The target is D,D-heptose 1,7-bisphosphate phosphatase from Eubacteriales. The site is an exposed strand and the helices and loops around it, against which a 77-residue minibinder lays its three-stranded sheet. All structures and binding effects described here are computed, not measured.

Target sequence: MKAAFLDRDGTIIRDYPDALWASVSYPEFLPGAIDALKLLRRKGYHIIVVTNQYLIGEGLLSFEQYSAFSRRFEQALRLQGLAVPDIFYCPHARGAGCACCKPAPGLIHQALQMYPQIALSASIVVGDSTGDEGLAAAFSLDFYGIGFTPSRGRPVASLWEAAQLAP

Starting binder: SRERRRRNAARLRELADQYRRIGVKVDLSVGRRDASLALGDPKNDLFVTLGIEPDAPSAADVIASLERVLARLERQQ

The predicted pose of the binder on its target:
């Protein structure tokens, strides 16, 4: 089983300033994101979301608010004919020193505990930040960086371009 | 099938209760054709949200994964 480990905010859906997140009721998919998810699945990738959600630990979103938005994200994907990805999230405040805030490896370790059959050597990471790049590097995964030139990996303009380039 | 949906939804409710009993924060929502399960456990560094279709064949795999993770966490108590 090969996986595509995808960032959520800035990769699949629009990102927002921290102060606005509590008022965002529905996800806004980035251009080409839905088609990219469909293409990755057609290429045989199991889609797994790995996301830093520091607003929870900083007290700006509750666990229940995060869960409700995540359900709306799931519903939006279902309406597009997509199976819902598993979402591994880090809830810790920035600077907390946790094991799961990207680039720390914990989110992929958690995914492997749930799905020990994941073949990391055939898996990819896509994200819009150096945290995603560092997560990929921790496991020697192929990396596609949206909107920047990574030190290791391939720069892409969008998740759609990453999906086209993925093996 | 309706029977598979009912069985899997019942098992998800049981699992949510079992996770809560060991101190995991759980938000389970079961709709007509879908379910969503969010887990938050800082003690064991487990933070996941799962979308489940209780009538889908893949629901059994998700449930088996949740059972395996629960067994591991119980051993670490």
């Amino acid at each position: 089983m090969k996986a595509a480990f995808l960032d959520r905010d800035g990769t699949i859906i629009r990102d927002y300033p921290d102060a606005l997140w509590a008022s965002v009721s529905y996800p806004e998919f980035l251009p080409g994101a839905i088609d990219a998810l469909k293409l990755l699945r057609r290429k045989g990738y199991h889609i797994i979301v790995v996301t830093n959600q520091y607003l929870i630990g900083e007290g700006l979103l509750s666990f229940e608010q995060y869960s409700a938005f995540s359900r709306r994200f799931e519903q939006a994907l279902r309406l597009q004919g997509l199976a819902v990805p598993d979402i591994f999230y880090c809830p810790h405040a920035r600077g907390a020193g946790c094991a799961c805030c990207k680039p720390a490896p914990g989110l992929i370790h958690q995914a492997l505990q749930m799905y020990p059959q994941i073949a990391l050597s055939a898996s990819i990471v896509v994200g819009d930040s150096t945290g995603d790049e560092g997560l990929a590097a921790a496991f020697s995964l192929d990396f596609y960086g949206i909107g920047f030139t990574p030190s290791r990996g391939r720069p892409v303009a969008s998740l759609w371009e990453a999906a086209q380039l993925a093996p | 099938s309706r029977e598979r949906r009912r069985r899997n939804a019942a098992r998800l409710r049981e699992l949510a209760d079992q996770y809560r009993r060991i101190g995991v924060k759980v938000d389970l929502s079961v709709g007509r054709r879908d379910a969503s399960l969010a887990l938050g456990d800082p003690k064991n560094d487990l933070f996941v949200t799962l979308g489940i279709e209780p009538d889908a064949p893949s629901a059994a795999d998700v449930i088996a994964s949740l059972e395996r993770v629960l067994a591991r966490l119980e051993r670490q108590q």

## Design 1: Ser29, Phe47 and Leu50

The binder gets threonine in place of Ser29, histidine in place of Phe47 and lysine in place of Leu50. Ser29, on strand 1, touches target Arg71. On strand 3, Phe47 lies against target Tyr89, Pro91, His92 and Cys100, and Leu50 against target Asp86 and Met114.

Here the swaps raise predicted binding, and all three enter the baseline. Thr29 adds a hydrogen bond to Arg71, while Lys50 adds a salt bridge to Asp86 and a hydrogen bond to target Tyr115. His47 keeps the backbone bonds to target Tyr89 and Gln110 but loses His92 and Cys100. The new polar contacts may help, though no swap can be credited alone.

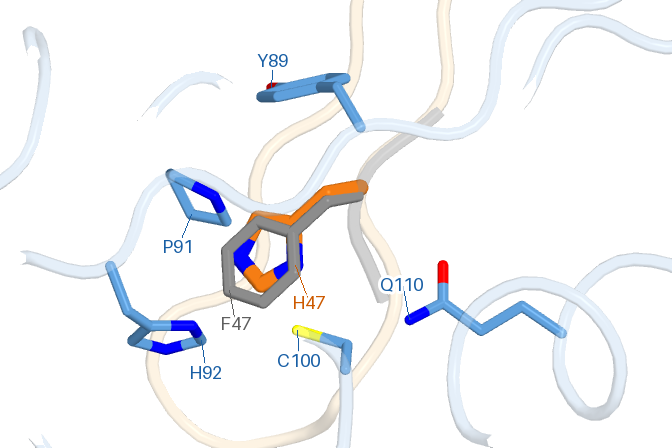
Histidine (orange) in place of Phe47 (gray), with target Tyr89, Pro91, His92, Cys100 and Gln110 in blue. Here and below, any dashes link polar atoms that lie close in one sampled model; only those that persist from model to model count as bonds in the text.

## Design 2: Asp45

Strand 3 gets asparagine in place of Asp45, which makes a backbone hydrogen bond to target Gln110.

With this swap, the binder is predicted to bind about as before, so aspartate stays. Asn45 keeps the bond and also touches target Cys100. A backbone contact probably cares little about side-chain charge.

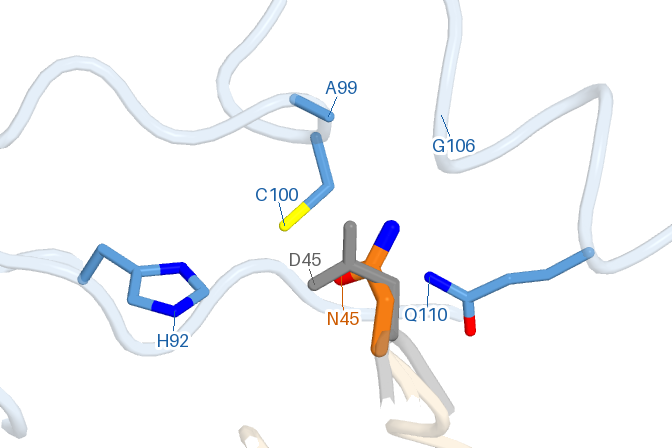
Asparagine in place of Asp45, with target His92, Cys100 and Gln110.

## Design 3: Thr49

Next is valine in place of Thr49, a strand 3 residue that touches target Tyr66, hydrogen-bonds to target Ser70 and pairs backbones with target Ile87.

After the swap, the binder shows a gain in computed affinity, and valine joins the baseline. The backbone pairing survives, and Val49 nestles against target Ser70, Ile87 and Tyr89. Trading a hydroxyl for a methyl preserves the branched shape that strands favor and likely suits these largely nonpolar neighbors.

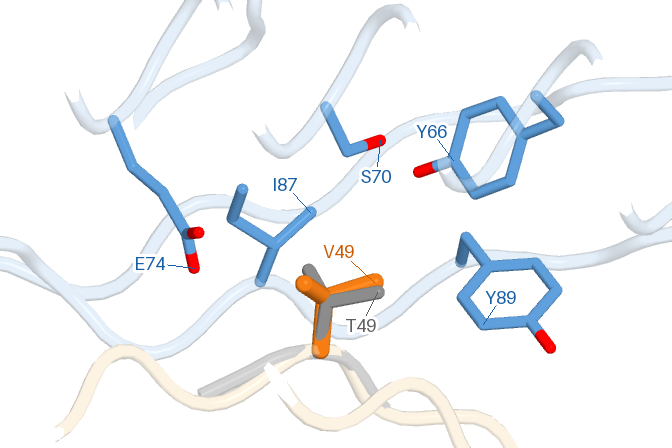
Valine in place of Thr49, with target Tyr66, Ser70, Ile87 and Tyr89.

## Design 4: Ile52

This design puts tyrosine in place of Ile52, whose strand 3 backbone hydrogen-bonds to target Arg78.

The swap is predicted to make the binder far less potent than the baseline and is dropped. Tyr52 finds no lasting partner, and binder Asp27 loses its salt bridge to target Arg71, although binder Val69 now reaches target Met114. Such distant changes suggest that the ring shifts how the binder sits.

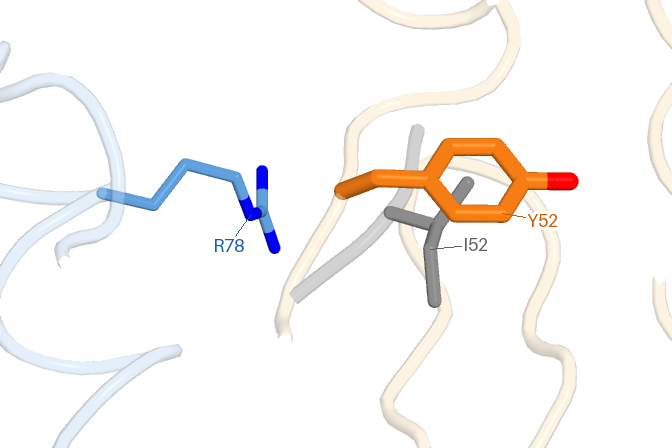
Tyrosine in place of Ile52, with target Arg78.

## Design 5: Asp34

A binder loop gets threonine in place of Asp34, which rests against target Arg78 in a salt bridge.

Here predicted binding holds about steady, and the baseline stands. Thr34 still touches Arg78 without the bridge. Binder Glu53 also pairs with that arginine, which may make this charge dispensable.

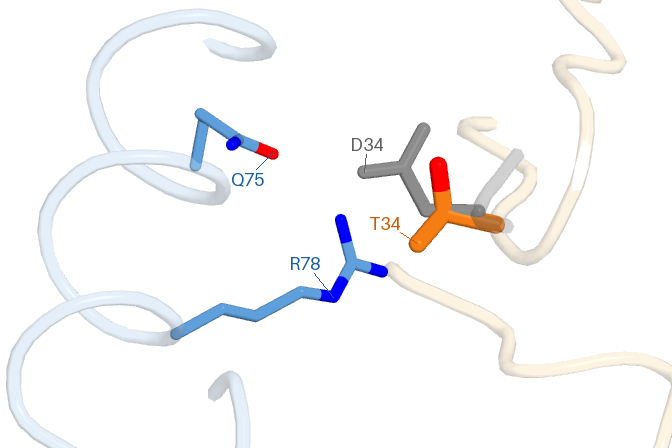
Threonine in place of Asp34, with target Gln75 and Arg78.

## Design 6: Gly51

The swap is lysine in place of Gly51, whose backbone on strand 3 hydrogen-bonds to target Glu74.

Once lysine is in, the modelled binder holds far more loosely, so glycine stays. Lys51 forms a salt bridge with Glu74 and touches target Val84, but sits near the positive target Arg78. Binder Asp34, Ile52 and Glu53 each lose a contact with that arginine. Repulsion and crowding probably outweigh the new bridge.

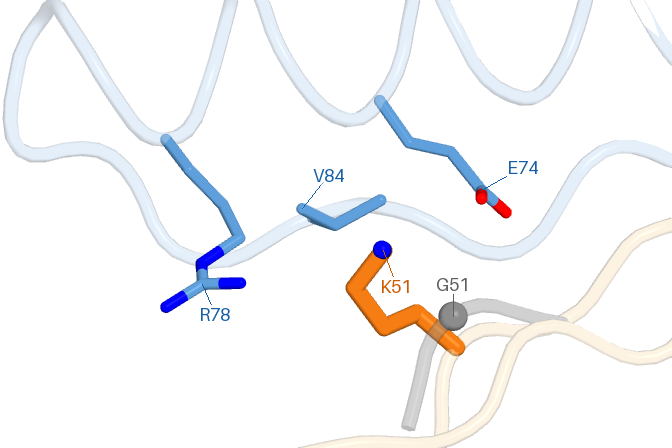
Lysine in place of Gly51, with target Glu74, Arg78 and Val84.

## Design 7: Ser36

Strand 2 gets aspartate in place of Ser36, which touches target Arg71 and hydrogen-bonds to target Glu74.

After this swap, expected affinity falls far below the baseline, and serine is kept. No reliable bound arrangement emerges, so there are no new contacts to read. A negative charge facing Glu74 is a plausible cause.

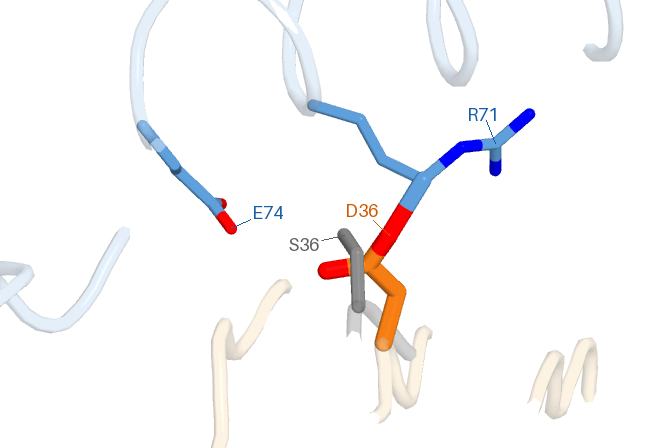
Aspartate in place of Ser36, with target Arg71 and Glu74.

## Design 8: Gly40

Now comes tryptophan in place of Gly40, a strand 2 residue that only grazes target Phe63 and Tyr89.

The swap leaves the binder about equally potent in the prediction and is not carried forward. Trp40 spreads over target Ile56, Phe63 and Pro91, but binder Asp27 loses its bridge to target Arg71, and binder Ile52 its bond to target Arg78. The gains and losses may cancel.

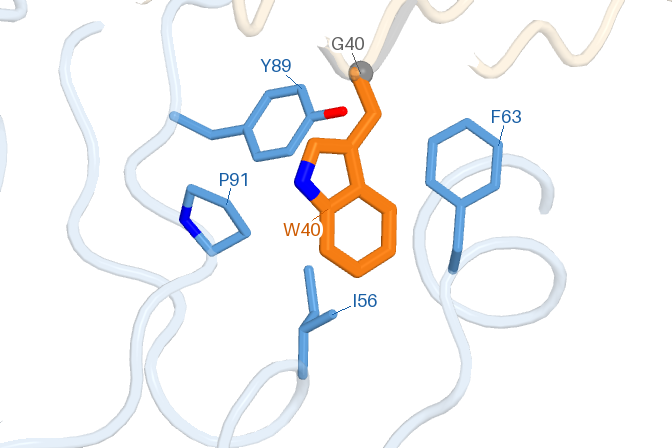
Tryptophan in place of Gly40, with target Ile56, Phe63, Tyr89 and Pro91.

## Design 9: Glu53

This design has phenylalanine in place of Glu53, a binder loop residue salt-bridged to target Arg78.

Here the swap lowers predicted binding, so glutamate stays. Phe53 lies against target Arg78 and Val84, but the charge pair is gone, as are binder Ile52's bond to Arg78 and binder Asp27's bridge to target Arg71. Nonpolar contact seems a poor substitute for these interactions.

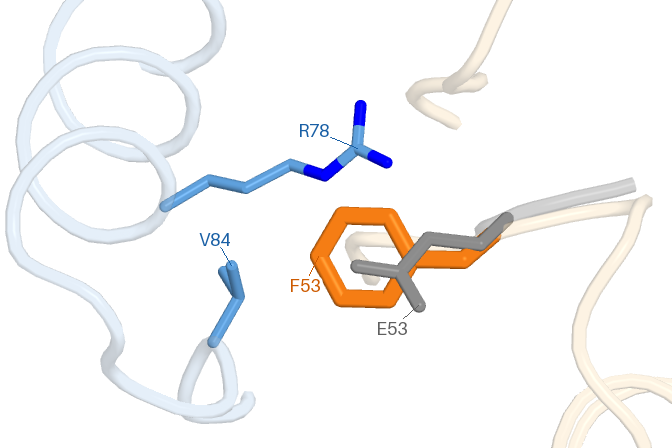
Phenylalanine in place of Glu53, with target Arg78 and Val84.

## Design 10: Val48

Strand 3 gets lysine in place of Val48, which sits against target Phe88.

With lysine there, the binder is expected to bind far more loosely, and valine remains. The variant cannot be placed on the target with confidence. Burying a charge against an aromatic ring, between two backbone-paired residues, is likely costly.

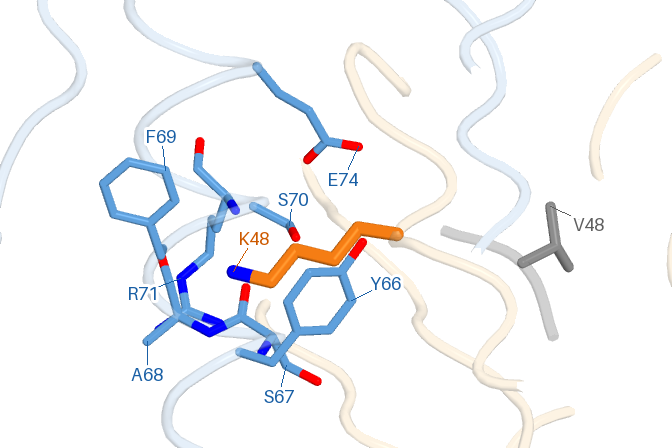
Lysine in place of Val48, overlaid on the earlier design's pose, with target Tyr66, Ser70, Arg71 and Glu74.

## Design 11: Ala38

Next is glutamate in place of Ala38, which meets target Phe63 from strand 2.

After the swap, the binder shows a large loss in computed affinity, so alanine stays. Glu38 still touches Phe63 and hydrogen-bonds to target Ser67 and Tyr89. However, binder Asp27 comes off Phe63 and Ser67, and binder Thr29 loses its hydrogen bond to target Arg71. The longer acid probably crowds and repels Asp27.

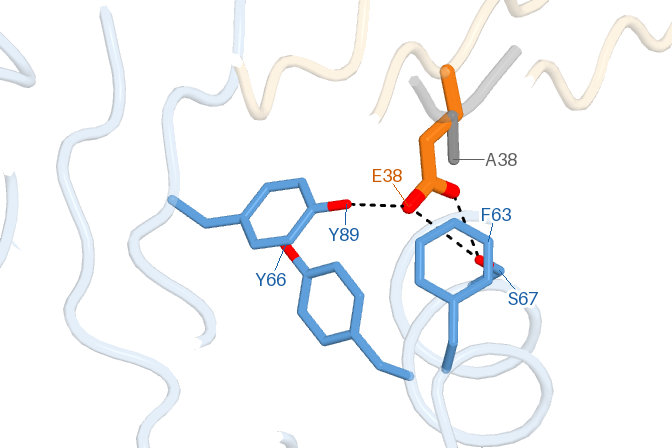
Glutamate in place of Ala38, with target Phe63, Tyr66, Ser67 and Tyr89.

## Design 12: Gly40

This design puts alanine in place of Gly40, the strand 2 residue that skims target Phe63 and Tyr89.

The swap is predicted to make the binder more potent, and it enters the baseline. Ala40 settles against Phe63 with no contacts lost elsewhere. A methyl may fill the gap without the disturbance tryptophan brings, and may also stiffen the strand.

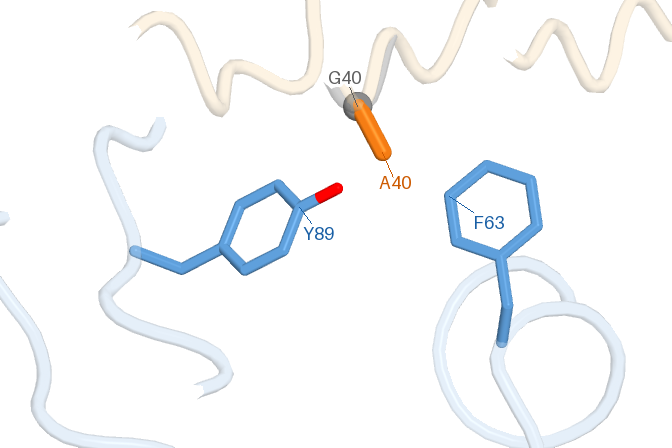
Alanine in place of Gly40, with target Phe63 and Tyr89.

## Design 13: Ser36

The swap is proline in place of Ser36, the strand 2 partner of target Arg71 and Glu74.

Here predicted binding drops sharply, and serine stays. No trustworthy complex emerges. Proline removes both the hydroxyl and a backbone NH, so it may distort the sheet. Like aspartate, it cannot donate serine's hydrogen bond to Glu74.

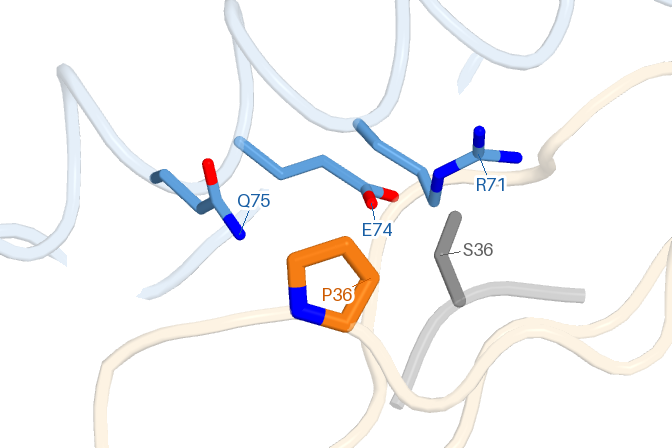
Proline in place of Ser36, overlaid on the earlier design's pose, with target Arg71, Glu74 and Gln75.

## Design 14: Pro42

A binder loop gets glutamate in place of Pro42, which has no consistent contact with the target.

Once glutamate is in, the modelled binder holds more tightly, and this becomes the baseline. Glu42 touches and hydrogen-bonds to target His92, while binder Asp34 gains a hydrogen bond to target Gln75. The longer polar side chain apparently reaches a partner that proline cannot.

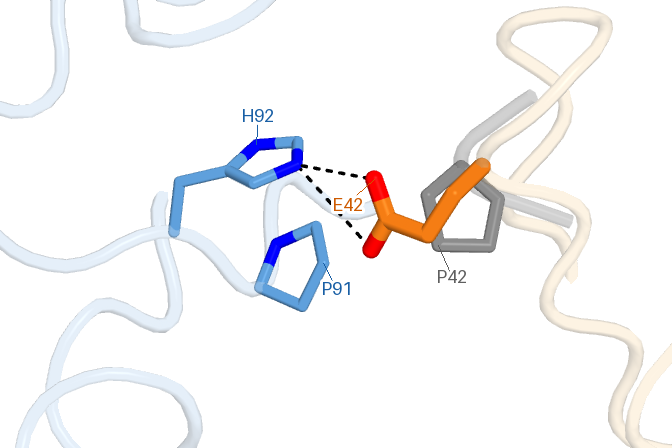
Glutamate in place of Pro42, with target Pro91 and His92.

## Design 15: Thr29

Strand 1 gets aspartate in place of Thr29, which in this baseline simply leans on target Arg71.

The swap is expected to leave the binder about as potent as the baseline, so threonine stays. Asp29 adds a salt bridge to Arg71, but the cost of stripping water from the charges may offset it.

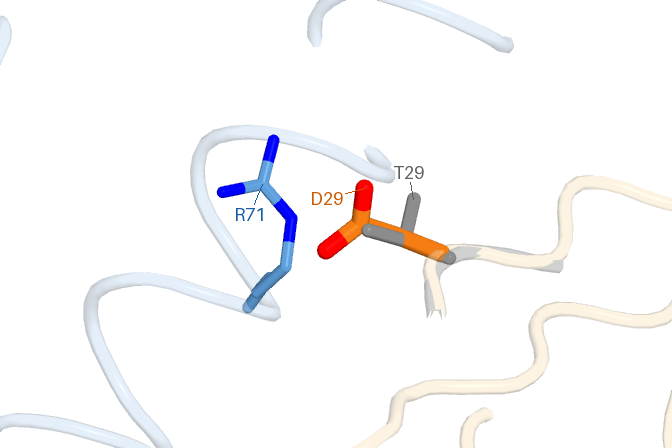
Aspartate in place of Thr29, with target Arg71.

## What the predictions favor

The best is design 14, predicted to bind far better than the start, with a confidently modelled interface. It carries Thr29, Ala40, Glu42, His47, Val49 and Lys50.

Final binder: SRERRRRNAARLRELADQYRRIGVKVDLTVGRRDASLALADEKNDLHVVKGIEPDAPSAADVIASLERVLARLERQQ

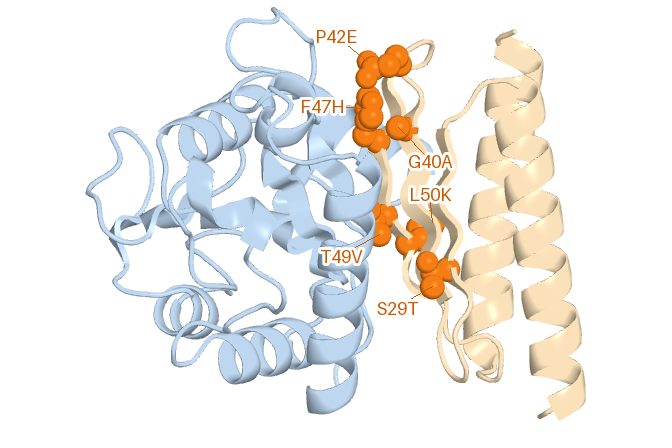
The final complex, with the target pale blue, the binder pale orange and side chains that differ from the start as orange spheres.

The predictions favor a binder whose strand 3 pairs backbones with target Tyr89 and Ile87 through positions 47 and 49, with nonpolar valines at 48 and 49. On strand 2, they favor small alanines at 38 and 40 against target Phe63, and serine at 36 for target Glu74. In the loops, glutamates at 42 and 53 suit target His92 and Arg78. Binder Lys50 complements target Asp86, though its contribution is never isolated.

On the binder, they disfavor lysine at 48 or 51, glutamate at 38, aspartate or proline at 36, tyrosine at 52 and phenylalanine at 53. An extra salt bridge or a broader contact does not by itself improve predicted binding, especially when it displaces contacts already in place.